Mutating a nanobody against a DUF493 domain-containing protein

The target was a DUF493 domain-containing protein from a Lentisphaerota bacterium: MIKLNMPDVTPGKPEIIFPTSWSYRAVVDAANGSVLENLNRILEKYGYQERFAAGNASSGQRYKSFHVTVQLPSRAVMNELGKALGEVEGVKFLL

The starting nanobody, numbered sequentially along the chain, was: EVQLVESGGGLVQPGGSLRLSCAASGRIYDVPVYAWFRQAPGQEREFVAGINWLYDLTLYADSVRGRFTNSRDNSKNTLYLQMNSLRAEDTAVYYCAAVRFEYDSSSGSDVLKFYWGQGTLVTVSS

Co-folded model of the target and the binder:
């Protein structure tokens, strides 16, 4: 992201050149044990062999995160996959 | 780094409506998620609604789905929560939050970071 010599303004979507390597981070309540399997099913549906791995526990241990890095061919796929992952039951945030 | 200021809270009758605003400033350029949380007396903060601007994804807690609408105005760096069909159980302090991962030198890793506003009180009462 290039920041021109201007005041901070409304956040916009970044310009991304595809194909690109992209990381999804799913944040879930620490007590939820089934979310990882469901996240990985979404990856399988889209033809990806990569699987989510556990990240660091959040401060206070309330939340945990899972992350995956995949090669994305387009913004359309990025958005579709992101929406699918974010809609998995138990996901609080997709970062 | 991120400052959030909520407004629009107040007293309203059951069945009424309110619109909350959250003005964001500071280092907000790369914040992927803004959210509303609420806290009733004696309860933990609970998620109400969230917007992920990267993926155009809006999520709601089951208790508010269909009644509340979360939106943003990018030109004003402002997040809105339109609350309709309010009920007594919606009484709480409502907080705006910005959420991202940040490197934490003390742990040597990225940690989930919340930036909170100071809150705005919503009271739903006859």
């Amino acid at each position: 992201m290039i920041k021109l010599n201007m005041p901070d303004v409304t956040p916009g979507k970044p310009e991304i050149i595809f194909p690109t390597s992209w990381s999804y981070r799913a944040v879930v309540d620490a007590a939820n044990g089934s979310v990882l399997e469901n996240l990985n099913r979404i990856l399988e549906k889209y033809g990806y062999q990569e699987r989510f791995a556990a990240g660091n526990a959040s401060s206070g241990q309330r939340y945990k995160s899972f992350h995956v890095t995949v090669q994305l061919p387009s913004r359309a796929v990025m958005n579709e996959l992101g929406k699918a992952l974010g809609e998995v039951e138990g996901v609080k945030f997709l970062l | 780094e991120v400052q959030l200021v909520e407004s629009g809270g107040g007293l309203v009758q059951p069945g009424g409506s309110l619109r909350l605003s959250c003005a964001a400033s500071g280092r907000i350029y790369d914040v992927p998620v803004y959210a509303w949380f609420r806290q009733a007396p004696g309860q933990e903060r609970e998620f109400v609604a969230g917007i992920n601007w990267l993926y155009d994804l809006t999520l709601y807690a089951d208790s508010v789905r269909g009644r509340f609408t979360n939106s943003r105005d990018n030109s004003k760096n402002t997040l809105y929560l339109q609350m309709n069909s309010l009920r007594a159980e919606d009484t709480a302090v409502y907080y705006c939050a910005a959420v991202r991962f940040e490197y934490d030198s003390s742990s040597g890793s990225d940690v989930l970071k919340f930036y909170w506003g100071q809150g705005t009180l919503v009271t739903v009462s006859s």

Every structure and binding outcome here was predicted by computation, and none was measured.

In round 1, I28T's pairing with a second threonine, I28->T + W53->T, appeared neutral for predicted binding. Binder position 28 made no consistent contact with either side chain. In CDR2, W53 had rested against target G12, K13 and P14, whereas threonine only grazed K13, which suggested that this packing was dispensable. The starting sequence remained the template, the design on which further mutations were made.

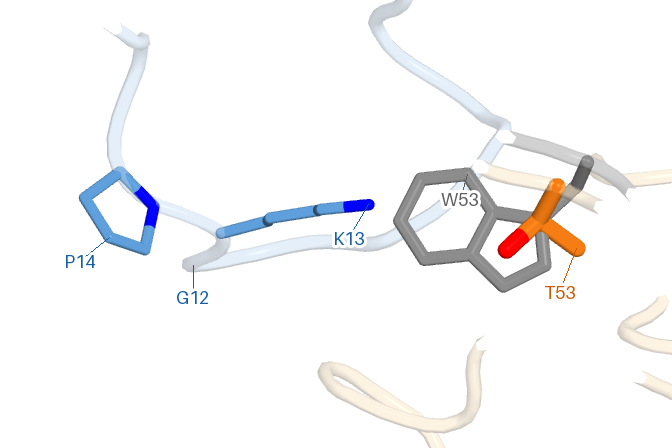
Binder W53->T beside target G12, K13 and P14, with the old side chain gray, the new one orange and target residues blue. Here and below, any dashes link polar atoms that lie close in one sampled model; a bond that most other predictions lack is treated as absent in the text.

With V33->L + W53->Q + L112->I in round 2, predicted binding came out weaker than for the template. Binder V33 had sat against target F93 and L95, and binder L112 against target V27 and Y63, all strand residues. The variant could not be placed reliably, so there were no new contacts to explain the loss, and it was dropped.

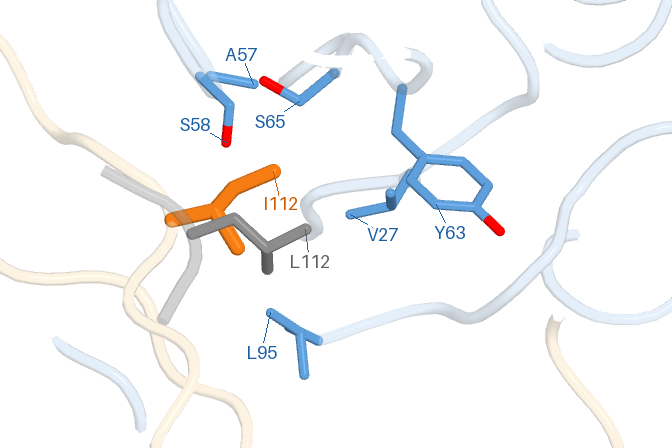
Binder L112->I near target V27, S58, Y63 and L95.

In round 3, the P32->A + L57->G variant's modelled affinity seemed far lower than the template's. Binder P32 had touched target L95, and binder L57 had leaned on a target helix at G86 and E87. Both mutations trimmed nonpolar surface and could have loosened their loops, but without a trustworthy pose this remained conjecture. Neither was kept.

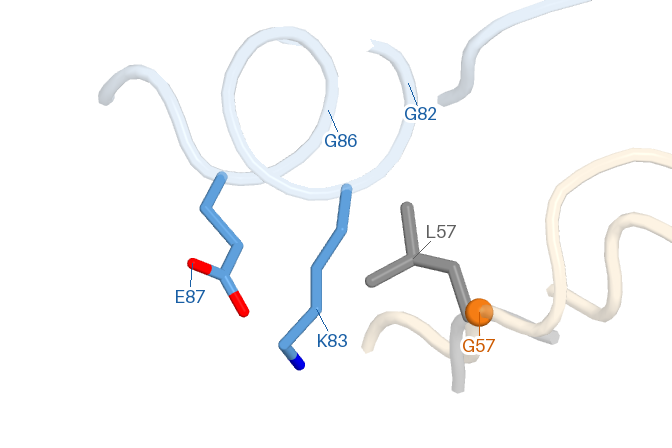
Binder L57->G beside target G82, K83, G86 and E87.

For V31->R + P32->D + L54->Y in round 4, the computed verdict on binding was favorable. In CDR1, V31 had lacked a steady partner, but arginine lay against target W22 and hydrogen-bonded to the target backbone at S23 and L95. Binder D32 gave up the proline's contact with target L95, while binder Y54 stayed on target W22 and left P14. Arginine, with its long stem and hydrogen-donating tip, was a plausible source of the gain, though it was not tested alone. This variant became the template.

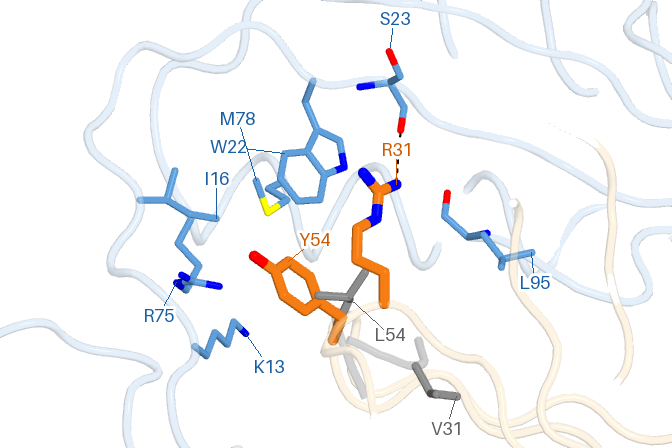
Binder L54->Y and V31->R with target W22, S23, M78 and L95.

Taken as a pair, N52->R + L57->M in round 5 appeared to disfavor predicted binding strongly. Binder N52 had hydrogen-bonded to the backbone of target L94; arginine touched that residue without making the bond. Methionine at binder 57 met target K83 instead of G86 and L94, and a salt bridge from binder E44 to target R62 disappeared. The short amide probably suited the distance to the strand better. The template stood.

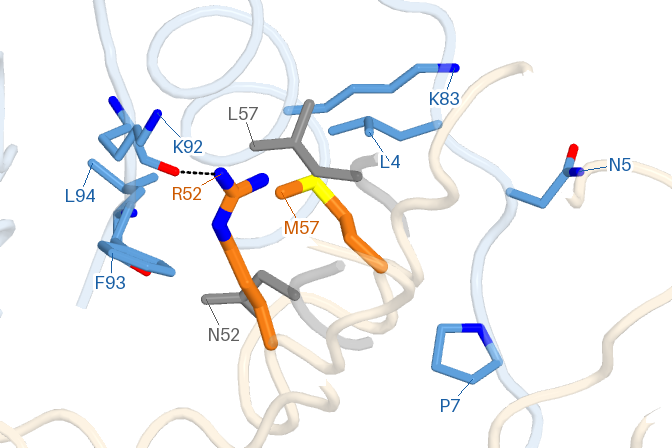
Binder L57->M and N52->R with target K83, K92, F93 and L94.

With Y55->W + R100->V in round 6, modelled binding came out far weaker than for the template. Binder Y55 had hydrogen-bonded to target W22 while nestling among W22, Y24, M78, G82, L94 and L95. Tryptophan lost the bond and the contacts with target G82, L94 and L95. Binder position 100 only brushed target L95 before and after, so a poor fit of the larger ring was the likelier cause. Both mutations were discarded.

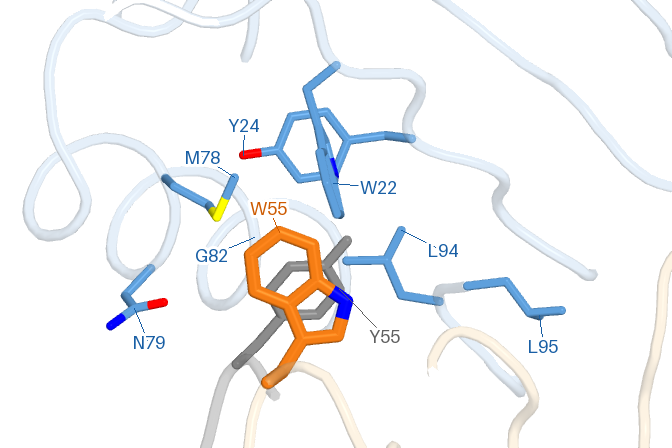
Binder Y55->W among target W22, Y24, M78, G82 and L94.

In round 7, the Y54->R + L59->G variant's predicted affinity seemed about the same as the template's. Binder R54 lay along target W22 and M78 but brought its positive charge near target R75, and glycine removed the faint contacts of binder L59. The pose shifted, taking binder F37 off target F93. Gains and losses may have cancelled, and the template was unchanged.

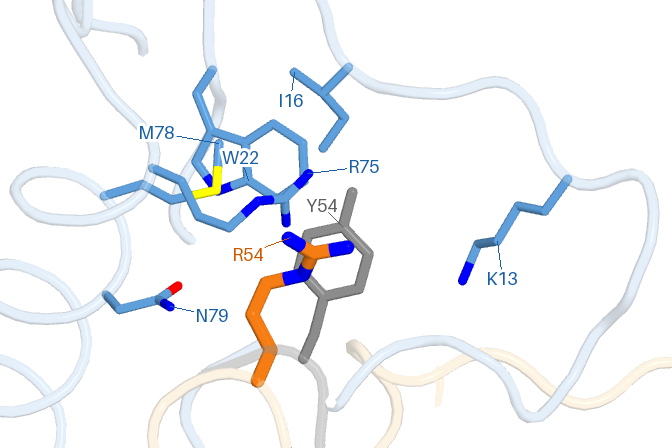
Binder Y54->R near target W22, R75 and M78.

For Y55->L + L57->S in round 8, the binding prediction was unfavorable. Leucine at binder 55 merely skimmed target N79, retaining neither the tyrosine's hydrogen bond nor its packing, and serine at binder 57 found no regular partner. Hydrophobicity alone seemed insufficient at 55, although the serine could have shared the blame. The pair was not carried forward.

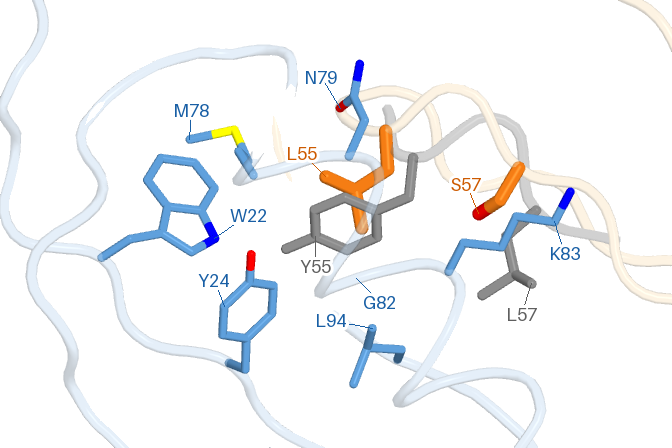
Binder Y55->L and L57->S with target W22, Y24, N79, G82 and L94.

Taken together, D110->Y + L112->I in round 9 appeared binding-neutral in the model. In CDR3, Y110 exchanged a salt bridge with target R25 for a backbone hydrogen bond to target N56. Binder I112 held on to target V27 and reached L95 in place of S58 and Y63. This part of the interface apparently tolerated some trading of contacts, and the template stayed as it was.

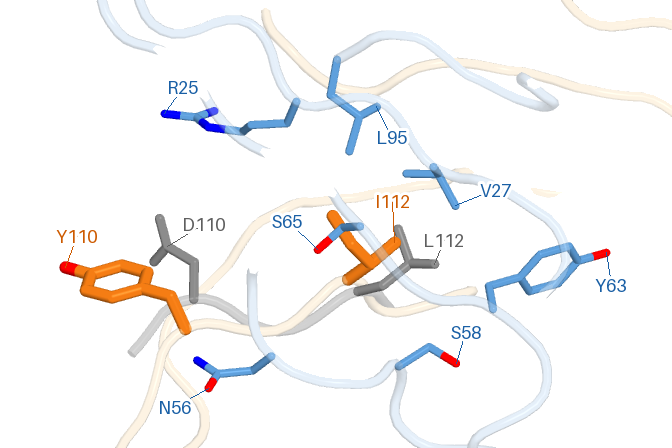
Binder L112->I and D110->Y with target R25, V27, N56, Y63 and L95.

With S109->G + L112->G in round 10, computed binding came out much weaker than for the template. Binder S109 lost its hydrogen bond to target N56, and binder 112, which had covered target V27, S58 and Y63, was left just grazing S58. Stripping these side chains probably cost both packing and CDR3 rigidity. The variant was set aside.

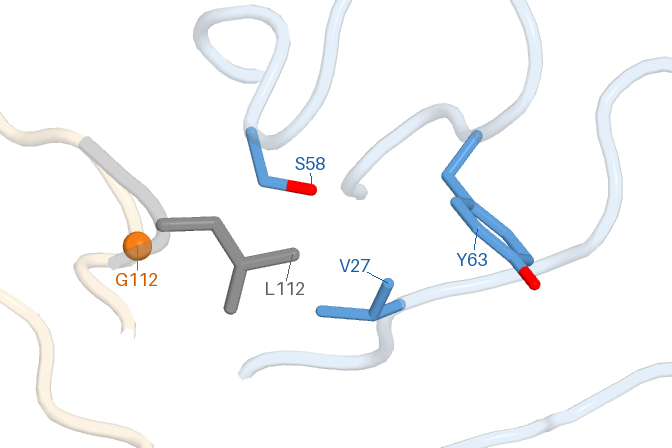
Binder L112->G opposite target V27, S58 and Y63.

In round 11, the Y54->W + D110->E variant's predicted affinity seemed higher than the template's. Where binder Y54 had packed only against target W22, tryptophan spread across P14, I16, W22 and M78, and binder E110 preserved the salt bridge to target R25. Elsewhere, binder F101 gained target H67, binder Y55 lost target M78, and binder R31 came near the similarly charged target R25. A broad indole covering a nonpolar patch was the most attractive explanation, but the glutamate may also have helped. Both mutations entered the template.

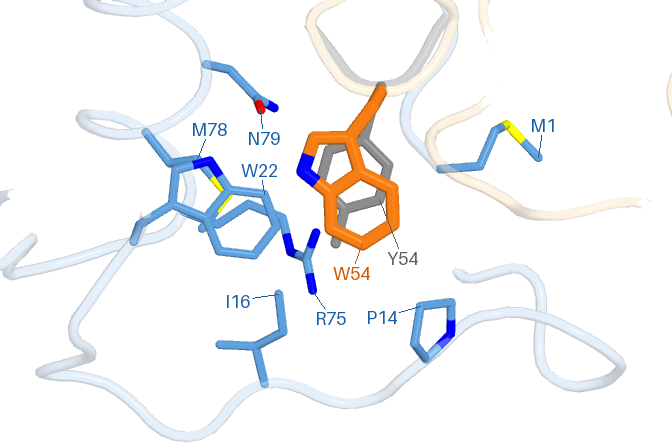
Binder Y54->W with target P14, I16, W22 and M78.

For V33->A + W53->L in round 12, the modelled verdict on binding was favorable. Binder W53 no longer had a lasting contact in this template, nor did leucine make one. Binder A33 kept target F93 and let go of L95, while binder A35 and N52 gained contact with target F93, and binder F37 with target Y63. The smaller side chain at 33 may have let its neighbors settle against the strands, though an effect of position 53 could not be excluded. This became the new template.

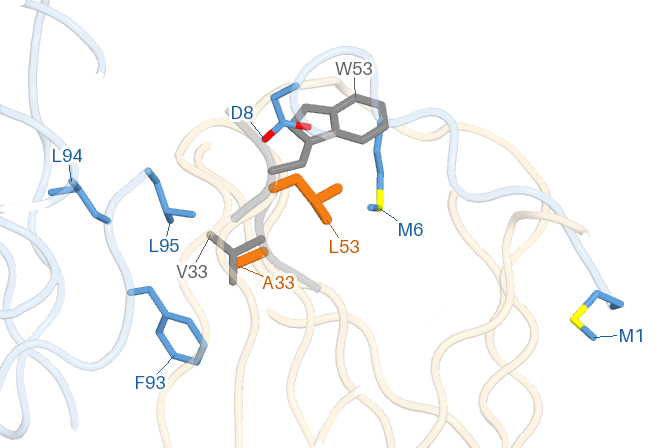
Binder V33->A and W53->L with target M6, F93, L94 and L95.

As a pair, D30->S + Y55->P in round 13 appeared to disfavor predicted binding. Serine lost the contact between binder D30 and target P14. Proline at binder 55 still touched target G82 and L94, but it lost Y24 and could not supply the hydrogen bond to W22. The pose moved and binder W54 came off target P14, suggesting a disturbance of the wider CDR2 fit. The template was retained.

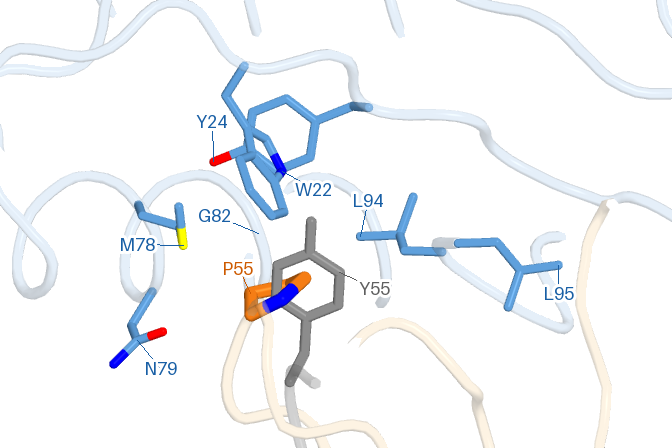
Binder Y55->P among target W22, Y24, G82 and L94.

With R31->S + Y55->W + E110->I in round 14, expected binding came out far weaker than for the template. No dependable complex emerged, so only the old contacts could be read. The replaced side chains had supplied hydrogen bonds to the target backbone at S23 and L95, the bond to target W22 and the salt bridge to target R25. Removing those partners together could account for the drop, and none of the mutations was kept.

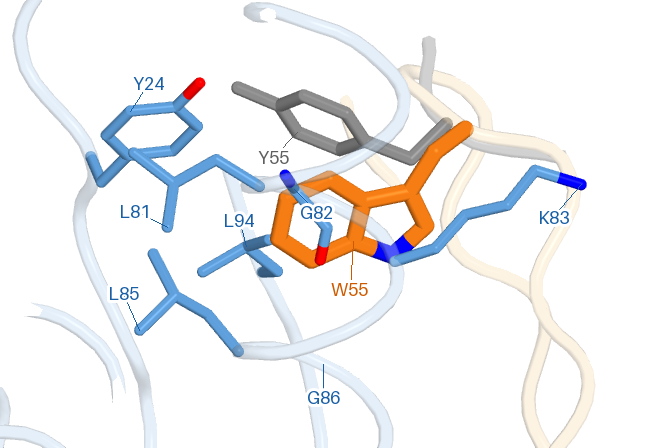
Binder Y55->W, with the variant superimposed on the template's pose, near target Y24, G82, L85 and L94.

In round 15, the D32->E + F101->W variant's computed affinity seemed much lower than the template's. Either acid at binder 32 only brushed target L95. Tryptophan at binder 101 retained target R25, H67 and L95 but traded V27 for S65. Binder L59 lost target K92, yet salt bridges formed from binder E44 and D56 to target R62 and K13, respectively. These contacts did not explain so large a loss. The variant was dropped.

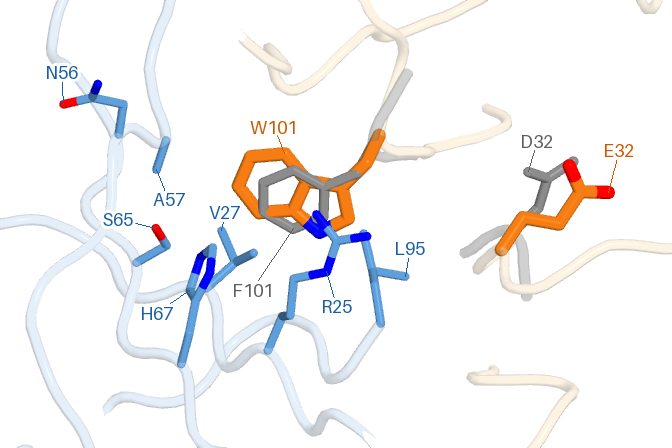
Binder F101->W and D32->E with target R25, V27, S65, H67 and L95.

For D30->H + R31->W + A33->W in round 16, the binding prediction was strongly unfavorable. Binder H30 kept target P14 and bonded to the backbone of G12, but binder W31 abandoned the arginine's partners for target N5. Binder W33 covered target F93, L94 and L95 and bonded to the L94 backbone, while in the shifted pose binder N52 lost its own bond there and binder F37 left target Y63. The added bulk in CDR1 seemed to displace better interactions than it made, and the template stood.

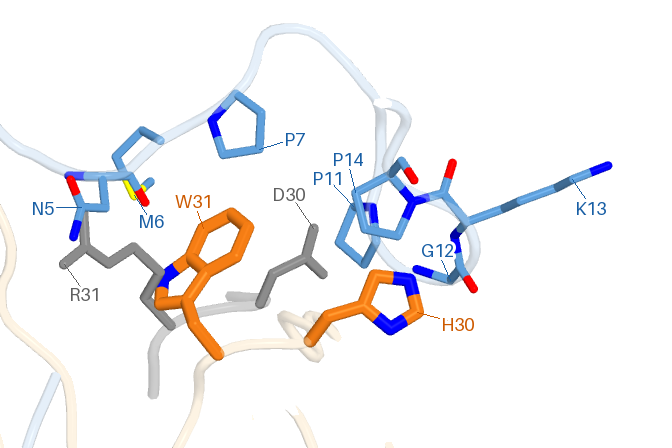
Binder R31->W and D30->H near target N5, G12 and P14.

The best design was the round 12 template, predicted to bind far better than the start. It carried V31->R + P32->D + V33->A + W53->L + L54->W + D110->E, giving: EVQLVESGGGLVQPGGSLRLSCAASGRIYDRDAYAWFRQAPGQEREFVAGINLWYDLTLYADSVRGRFTNSRDNSKNTLYLQMNSLRAEDTAVYYCAAVRFEYDSSSGSEVLKFYWGQGTLVTVSS

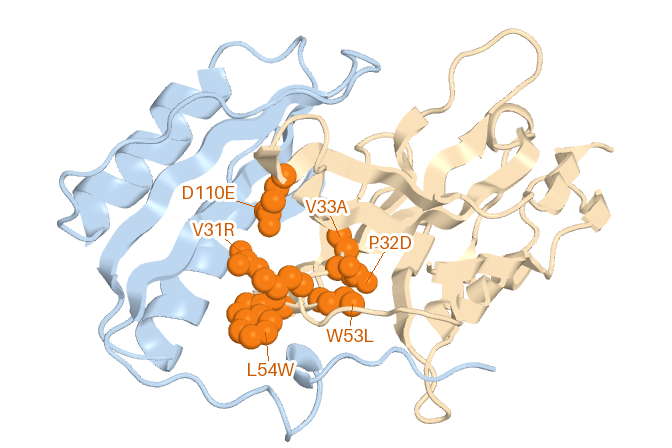
The final complex, with the target pale blue, the binder pale orange and side chains that differ from the start as orange spheres.

The predictions favored a binder that covered both the nonpolar patch around target W22 and the strand surface around target V27, Y63 and F93. Since mutations always came in groups, the preferences at single positions were inferences. Around target W22, they pointed to tryptophan at binder 54, a hydrogen-bonding tyrosine at 55 and an arginine at 31 that reached the target backbone. Around target F93, they pointed to a small residue at binder 33 and asparagine at 52, alongside the unmutated binder F37, F47, V99 and F114. The favored binder also kept leucine at 57 against the helix and, in CDR3, phenylalanine at 101, serine at 109 and a branched aliphatic residue at 112. Glutamate at binder 110 suited target R25, though that salt bridge did not seem essential, and binder 53 did not need a large ring. The changes to avoid, as modelled, were replacing binder Y55, N52 or L57, putting tryptophan at 31, 33 or 101, and cutting the contacting CDR3 side chains back to glycine.